Designing an antibody Fv against a streptococcal Ltp-like domain

A lone tryptophan, set in a helix among tyrosines, charged side chains and a short proline-containing loop, marks this binding site. The target is the putative host cell surface-exposed lipoprotein Ltp-like HTH region domain-containing protein from an unclassified Streptococcus.

Target sequence: MLIFEGFNSDTAQYAINHLQADYKANALAKARDYRKYSNLSKTQIYDWLTSPSIDKFTKEEANYAIQHLGD

Starting Fv: VH: EVQLQESGPSLVKPSQTLSLTCSVTGVSISRLGLNWIRKFPGNKFEYMGYISDSGDADYNPSLKSRISFTRDTSKNQFYLKLNSVTTEDTATYYCAIFPLGIWGAGTTVTVSS VL: DVVMTQSPVSLPVSLGDQASISCRSSQSLLDSNGNTWLHWFLQKPGQSPKLLIYKVSNRFSGVPDRFSGSGSGTDFTFKISRVEAEDLGVYFCFQETHWPPTFGGGTKLEIK

Here is the predicted structure of the unmutated complex.
């Protein structure tokens, strides 16, 4: 219940943006672990990040992770 | 090297609660989720469910009200509880991290009077 | 639940033979994003399962290229181009497109 008297859309959008940044950061941290511990390629890491039963990241979160994974 | 090891009782009586531990070495579980799987006599596997890196769990509906997953990040362990067991719960129980290609060796649990 | 049906149940071979295993699902494993979450595991005698193929045709890290997978929709095939002694065991297909994930009944690869 983010919008009621006393709140505005800027406050609701800030909360949503913070939550989205947390998911992206989590996806990247997980991608780094997968590369470190299982020697997966970026394509393989993307596939596992978007697994419907396991990590369940969105395409956007997984893409963020791969873009920032480096090397 | 990352390793998983299941532990718990080898024999449990019907109607009791089965409690299992998956101990993880070589990596912190704070950012990793875990799959629980069991293999019945006769080579039949059942996926039991998943506990995420945040501690949220998804359960197979077939086990729904009888099963729970927890973890303790300070001990680097995952836990499984299965209530009200019957002889049909006799199986080898595995923990696994699929993206790492890693499974525990399994622990065999017999449910018998 | 999605039922996964494997054939054959038992597959006797000579070393060096090609082996082929079928897996059918009771509903399409294609998701709304165009992905098919069908995997293949091997359990050798006395060992824990190992992931060989994920998402139909992708070999997992360290898996030799004599192992391959193909298929779409409800119909999938796993092949070994030249069977080696280390390949003996029980092969399982596994789907995670639909919750709960489900396994096939297994195909035992054994020497004639």
């Amino acid at each position: 219940m983010l919008i009621f008297e006393g709140f505005n859309s800027d406050t609701a959008q800030y909360a949503i943006n913070h939550l989205q940044a947390d998911y992206k950061a989590n996806a990247l941290a997980k991608a780094r672990d997968y590369r470190k511990y299982s020697n997966l390629s970026k394509t393989q890491i993307y596939d596992w990040l978007t697994s419907p039963s396991i990590d369940k990241f969105t395409k956007e979160e997984a893409n963020y992770a791969i873009q920032h994974l480096g090397d | 090297e990352v390793q998983l090891q299941e532990s718990g009782p080898s024999l449990v009586k019907p109607s009791q609660t089965l409690s299992l531990t998956c101990s993880v070495t070589g990596v912190s579980i704070s950012r990793l989720g875990l799959n629980w799987i069991r293999k019945f006599p006769g080579n039949k596997f059942e996926y039991m469910g998943y506990i995420s890196d945040s501690g949220d769990a998804d359960y197979n509906p077939s086990l729904k009200s009888r099963i729970s997953f927890t973890r303790d990040t300070s001990k680097n362990q995952f836990y499984l509880k299965l209530n009200s067991v019957t002889t049909e719960d006799t199986a080898t129980y595995y923990c696994a991290i699929f993206p790492l290609g890693i499974w525990g060796a399994g622990t065999t649990v017999t449910v018998s009077s | 639940d999605v039922v996964m049906t494997q054939s054959p149940v038992s597959l006797p071979v000579s070393l060096g033979d090609q082996a082929s295993i079928s897996c059918r699902s009771s509903q399409s494993l294609l998701d709304s994003n165009g992905n098919t979450w069908l995997h293949w595991f091997l359990q050798k005698p006395g060992q824990s399962p190992k992931l060989l193929i994920y998402k139909v045709s992708n070999r997992f890290s360290g898996v030799p290229d004599r192992f391959s997978g193909s298929g779409s929709g409800t119909d999938f095939t796993f092949k070994i181009s030249r069977v080696e002694a280390e390949d003996l065991g029980v092969y399982f297909c596994f789907q995670e497109t639909h919750w709960p994930p489900t396994f096939g009944g297994g195909t035992k690869l054994e020497i004639k």

All structures and outcomes here are computed predictions, untested by experiment. H: and L: mark the binder's heavy and light chains, and unprefixed residues belong to the target. Numbering runs sequentially along each chain and follows no antibody scheme.

At the start, H:Phe98, H:Pro99, L:Leu51 and L:Tyr54 gather around that tryptophan, Trp48, while salt bridges reach Lys30, Asp33, Asp47 and Lys56. Each mutant is made from and compared with the parent sequence, the best design so far, and its mutations carry forward only where stated.

1. Problem: What happens when H:p.Pro99Val in CDR-H3 joins L:p.Trp37Arg in the framework and L:p.Tyr54Leu in CDR-L2? Solution: Computed binding goes down. H:Val99 keeps Tyr34 and Trp48 but loses Ile54, as does neighbouring H:Phe98. L:Arg37 hydrogen-bonds to Thr50 and the Asp47 backbone where the indole used to pack, and L:Leu54 no longer reaches Asp47. The new polar bonds may not repay the lost packing, though no single mutation can be blamed.

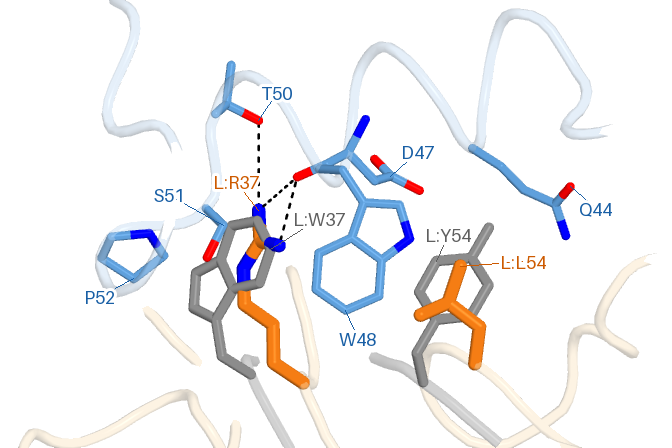
L:p.Trp37Arg and L:p.Tyr54Leu, with old side chains in gray, new ones in orange, and target residues Gln44, Asp47, Trp48, Thr50, Ser51 and Pro52 in blue. Throughout, dashed lines are the polar contacts of just the one model drawn; the text goes by what most predictions agree on, which may be fewer bonds.

2. Problem: How does the framework mutation L:p.Arg59Thr fare? Solution: Predicted binding is essentially unchanged. Either residue hydrogen-bonds to Gln44 through its own backbone, which probably explains why the side chain matters little.

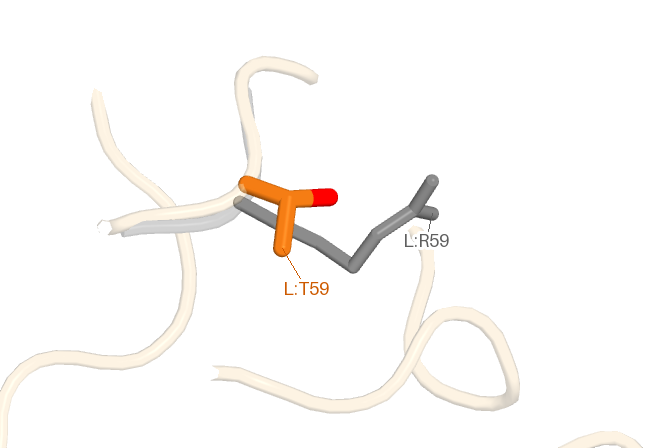
L:p.Arg59Thr, with no target residue near enough to draw.

3. Problem: What does H:p.Tyr50Leu do in CDR-H2? Solution: The mutant underperforms in silico. Leucine still meets Ile54, but H:Pro99 loses that residue, and L:Glu96 gives up its Pro52 contact and a hydrogen bond to Ser53. The larger aromatic ring may help seat this whole target loop.

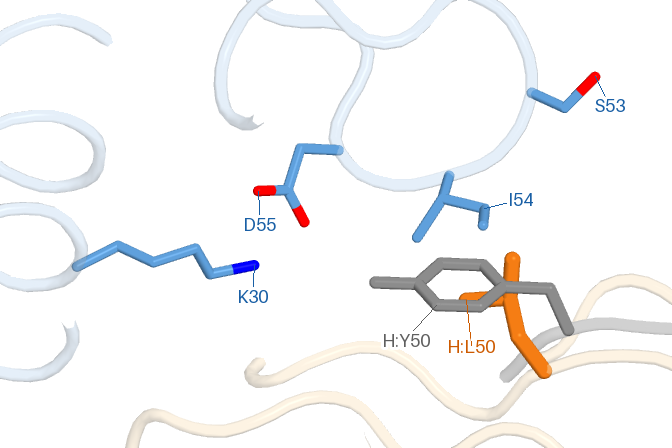
H:p.Tyr50Leu with Lys30, Ser53, Ile54 and Asp55.

4. Problem: What follows from H:p.Pro99Ile alone? Solution: It is predicted to diminish binding sharply. Isoleucine retains Tyr34 and Trp48 but trades Ile54 for Leu40, and L:Glu96 parts from Pro52. Hydrophobicity seems insufficient here: proline's compact ring and constrained backbone probably shape CDR-H3 to fit.

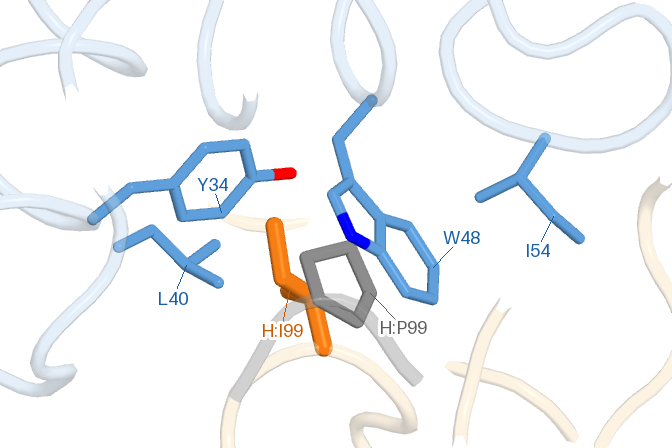
H:p.Pro99Ile among Tyr34, Leu40, Trp48 and Ile54.

5. Problem: How do H:p.Asp58Arg in CDR-H2, L:p.Trp37Phe in the framework and L:p.Trp99Ser in CDR-L3 perform together? Solution: Computed binding falls steeply. H:Arg58 hydrogen-bonds to the backbone of Ser53 and Ile54, but puts a positive charge beside Lys56, formerly a salt-bridge partner. L:Phe37 loses Asp47, and L:Ser99 lets go of Ser53. Repulsion and reduced aromatic surface could both contribute.

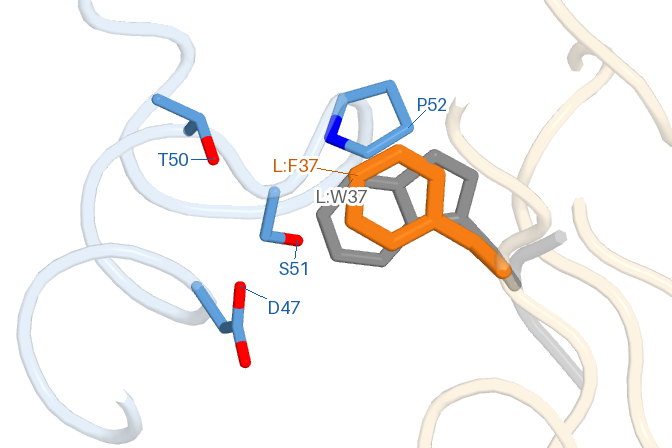
L:p.Trp37Phe with Asp47, Thr50, Ser51 and Pro52.

6. Problem: What is the effect of L:p.Lys55Arg in CDR-L2? Solution: The mutation is predicted to diminish binding. Arginine lies against Asp47 and forms a salt bridge just as lysine does, so the contacts do not explain the drop.

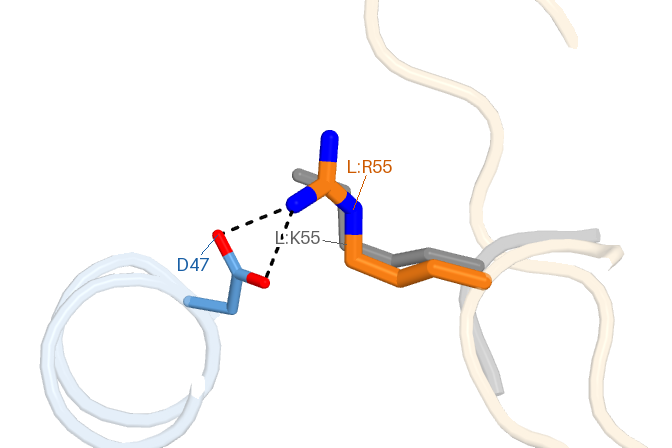
L:p.Lys55Arg beside Asp47.

7. Problem: What comes of L:p.Ser61Tyr in the framework? Solution: Computed binding goes up, and this mutant becomes the parent sequence. Serine only grazes Ser38, Asn39 and Gln44, whereas tyrosine rests against Ser38, Asn39 and Leu40. H:Arg31 also gains packing with Asp33. The ring's reach appears to outweigh losing the contact between H:Leu100 and Tyr34 and a hydrogen bond from the L:Glu96 backbone to Ser53.

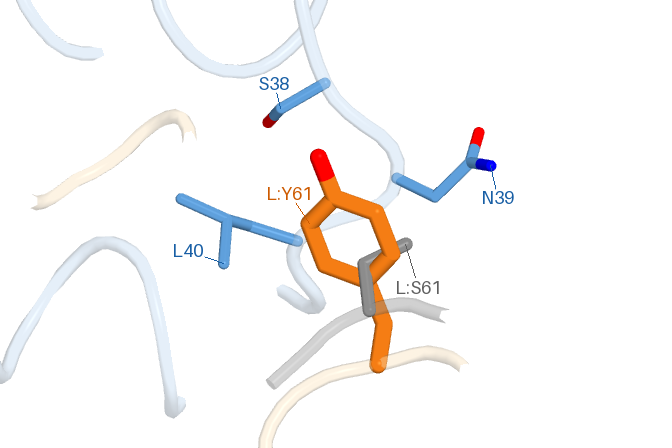
L:p.Ser61Tyr with Ser38, Asn39 and Leu40.

8. Problem: Where do H:p.Pro99Met, the framework mutation L:p.Phe60Leu and L:p.Thr97Gln in CDR-L3 lead? Solution: This mutant underperforms badly in silico. Methionine keeps proline's partners, yet H:Phe98 comes off Trp48. L:Leu60 only brushes Leu40, which phenylalanine covered, and L:Gln97 remains marginal at Pro52. Looser hydrophobic packing is a plausible cause, with each mutation's share unknown.

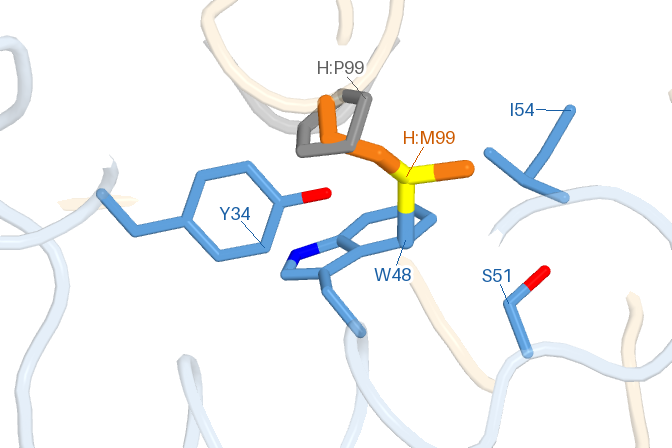
H:p.Pro99Met with Tyr34, Trp48, Ser51 and Ile54.

9. Problem: How does the design respond to H:p.Leu32Phe in CDR-H1? Solution: The mutation is predicted to boost binding and enters the parent sequence. Leucine reaches only Tyr34, while phenylalanine spans Asp33, Tyr34 and Tyr37, although H:Val2 loses Tyr37. A broad, flat ring seems well suited to this tyrosine-bearing helix face.

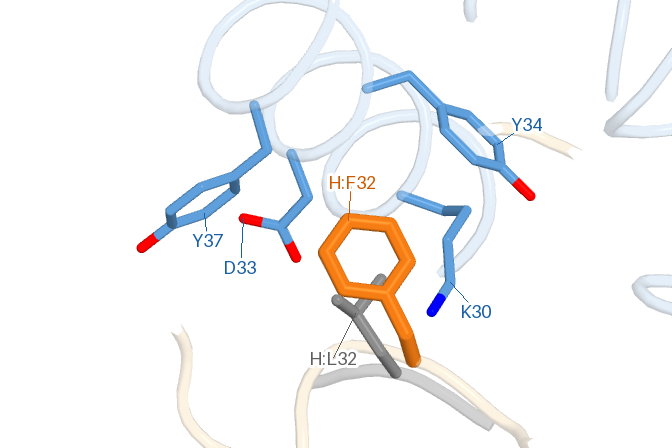
H:p.Leu32Phe with Lys30, Asp33, Tyr34 and Tyr37.

10. Problem: What results from H:p.Val27His in CDR-H1, H:p.Pro99Leu in CDR-H3 and L:p.Asn33Asp in CDR-L1? Solution: Computed binding goes far down. In the parent sequence, H:Val27 meets Tyr37, H:Pro99 sits among Tyr34, Trp48 and Ile54, and L:Asn33 touches Lys59. The mutant cannot be placed reliably on the target, so its contacts cannot be interpreted.

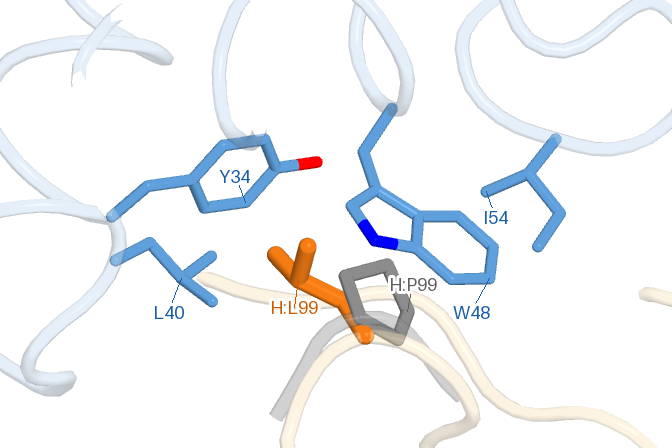
H:p.Pro99Leu with Tyr34, Leu40, Trp48 and Ile54.

11. Problem: What if H:p.Pro99Leu comes with H:p.Phe32Ile and L:p.Tyr61Ser? Solution: The combination is predicted to diminish binding greatly, and its position on the target is uncertain. It removes the proline along with the rings that cover Asp33, Tyr34, Tyr37 and the Ser38 to Leu40 loop. Any of these losses could matter.

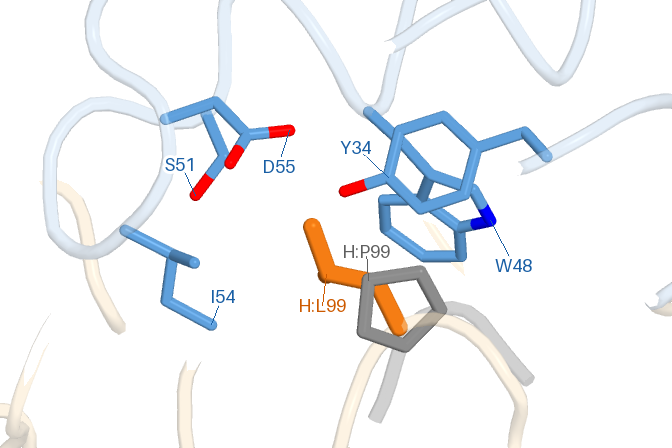
H:p.Pro99Leu with Tyr34, Trp48, Ser51, Ile54 and Asp55.

12. Problem: How does H:p.Leu100Phe in CDR-H3 turn out? Solution: It underperforms by a wide margin in silico. Phenylalanine adds Tyr34 and Ser38 to leucine's Tyr37 contact, while L:Tyr61 loses Ser38. Crowding is possible, but the contacts alone do not account for so large a fall.

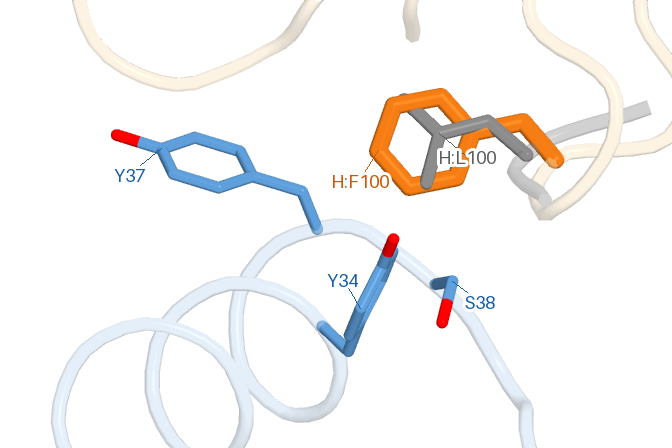
H:p.Leu100Phe beside Tyr34, Tyr37 and Ser38.

13. Problem: What do L:p.Asn35Gly in CDR-L1, L:p.Tyr54Ser in CDR-L2 and L:p.Pro101Asp in CDR-L3 do jointly? Solution: The mutant outperforms the parent sequence in silico, and all three mutations carry forward. L:Asp101 hydrogen-bonds to Ser53, which proline hardly reached. L:Ser54 gives up tyrosine's packing with Gln44, Asp47 and Trp48 and its hydrogen bond to Asp47, while L:His39 replaces L:Leu51 against Trp48. Neither L:Asn35 nor L:Gly35 makes lasting contact. The new bond or the repacking may help, but neither is tested separately.

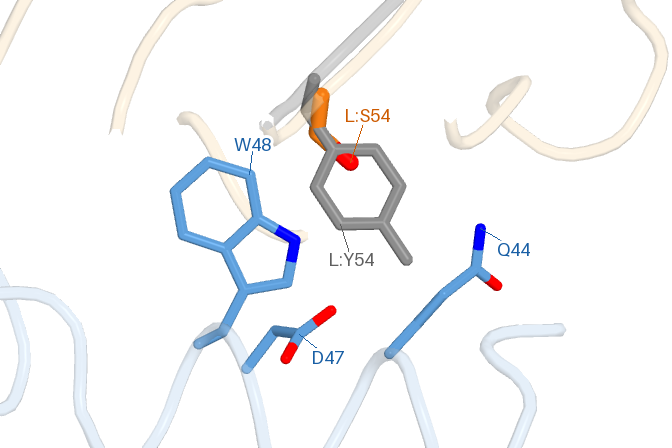
L:p.Tyr54Ser with Gln44, Asp47 and Trp48.

14. Problem: What does H:p.Gly26Trp bring to CDR-H1? Solution: Computed binding holds roughly level. Tryptophan, like glycine, only skims Tyr37, so its bulk apparently stays outside the interface.

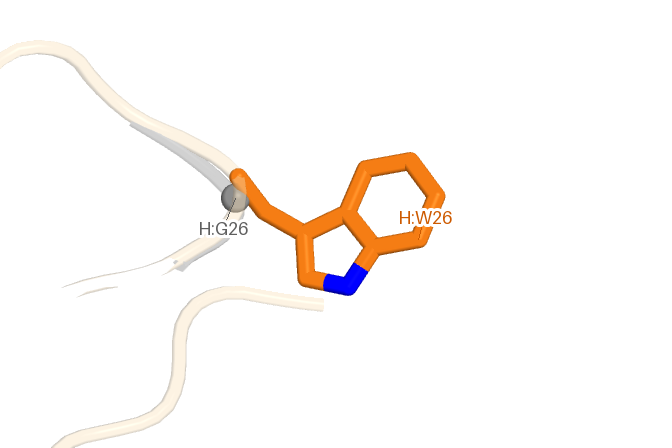
H:p.Gly26Trp, with no target residue within drawing range.

15. Problem: How does the adjacent H:p.Val27Ile compare? Solution: It about matches the parent sequence in silico. Either side chain leans on Tyr37, and the extra carbon finds no new partner.

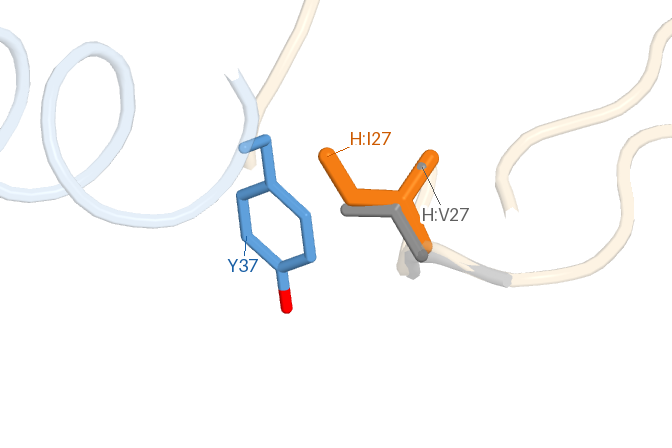
H:p.Val27Ile beside Tyr37.

16. Problem: What is the outcome of H:p.Phe32Arg, H:p.Tyr50Ser and H:p.Asp58Gln? Solution: Computed binding drops heavily. H:Arg32 exchanges the ring's packing for a salt bridge to Asp33, while H:Arg31 loses its own. H:Ser50 leaves Ile54, and H:Gln58 replaces the Lys56 salt bridge with hydrogen bonds to Lys56 and the Ser53 backbone. New contacts from H:Phe98 to Asp33, Tyr37 and Ser38 suggest that the binder shifts.

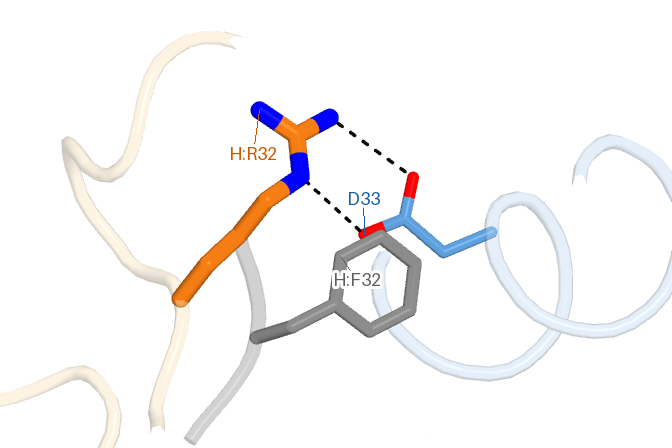
H:p.Phe32Arg near Asp33, with the old binder superimposed on the new pose.

17. Problem: How do H:p.Phe32Met and L:p.Lys55Asn fare with L:p.Glu96Thr in CDR-L3? Solution: Together they are predicted to diminish binding. H:Met32 misses Tyr37, and L:Asn55 touches Asp47 without a salt bridge. The shorter L:Thr96 loses glutamate's hydrogen bonds to Ser51 and Ser53, and the L:Asp101 bond also goes. New packing at Trp48 and Gln44 seems too little to compensate.

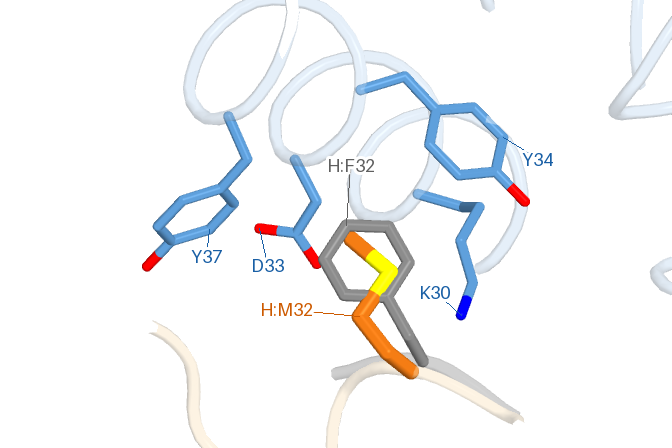
H:p.Phe32Met with Lys30, Asp33, Tyr34 and Tyr37.

18. Problem: What happens with L:p.Asn33Arg in CDR-L1? Solution: Predicted binding stays about the same. Asparagine rests against Lys59, whereas arginine lies along Thr50, hydrogen-bonds to that residue's backbone and bonds to Lys59 through its own. The cost of ordering a long side chain may offset these gains.

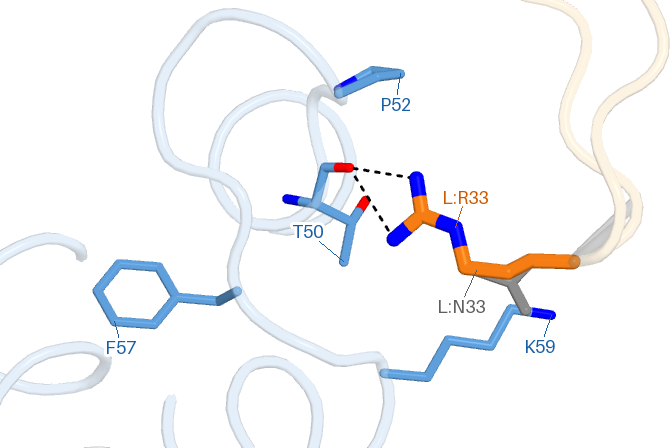
L:p.Asn33Arg with Thr50, Pro52, Phe57 and Lys59.

The best design overall is mutant 13, which carries H:p.Leu32Phe, L:p.Asn35Gly, L:p.Tyr54Ser, L:p.Ser61Tyr and L:p.Pro101Asp. It far outperforms the starting Fv in silico, and its interface is predicted with confidence.

Final Fv: VH: EVQLQESGPSLVKPSQTLSLTCSVTGVSISRFGLNWIRKFPGNKFEYMGYISDSGDADYNPSLKSRISFTRDTSKNQFYLKLNSVTTEDTATYYCAIFPLGIWGAGTTVTVSS VL: DVVMTQSPVSLPVSLGDQASISCRSSQSLLDSNGGTWLHWFLQKPGQSPKLLISKVSNRFYGVPDRFSGSGSGTDFTFKISRVEAEDLGVYFCFQETHWPDTFGGGTKLEIK

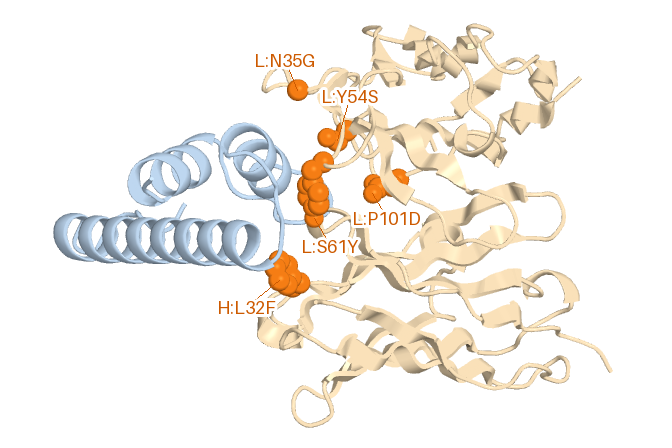
The whole final complex, with the target in pale blue, the binder in pale orange and side chains that differ from the start as orange spheres.

So what does this target want from a binder? The predictions favor a closely fitted core, with H:Pro99 against Tyr34, Trp48 and Ile54, flanked by H:Phe98 and H:Leu100. Around it they favor aromatic rings: H:Phe32 on the helix bearing Tyr34 and Tyr37, L:Tyr61 on the Ser38 to Leu40 loop, and H:Tyr50 on Ile54, each supported by a single mutation. L:Trp37 and L:Phe60 also supply packing, though they are tested only in combinations.

At the polar edge, the favored design pairs H:Arg31 with Asp33, H:Asp53 with Lys30, H:Asp58 with Lys56 and L:Lys55 with Asp47, where lysine is preferred even over arginine. It also offers carboxylates to the Ser51 to Ser53 loop through L:Glu96 and L:Asp101, whose individual value is not isolated.

The predictions argue against replacing H:Pro99, since every mutant that does so underperforms, and against phenylalanine in place of H:Leu100. Removing the rings at H:Phe32, H:Tyr50 or L:Tyr61 is also disfavored, as, more tentatively, is a positive charge next to Lys56.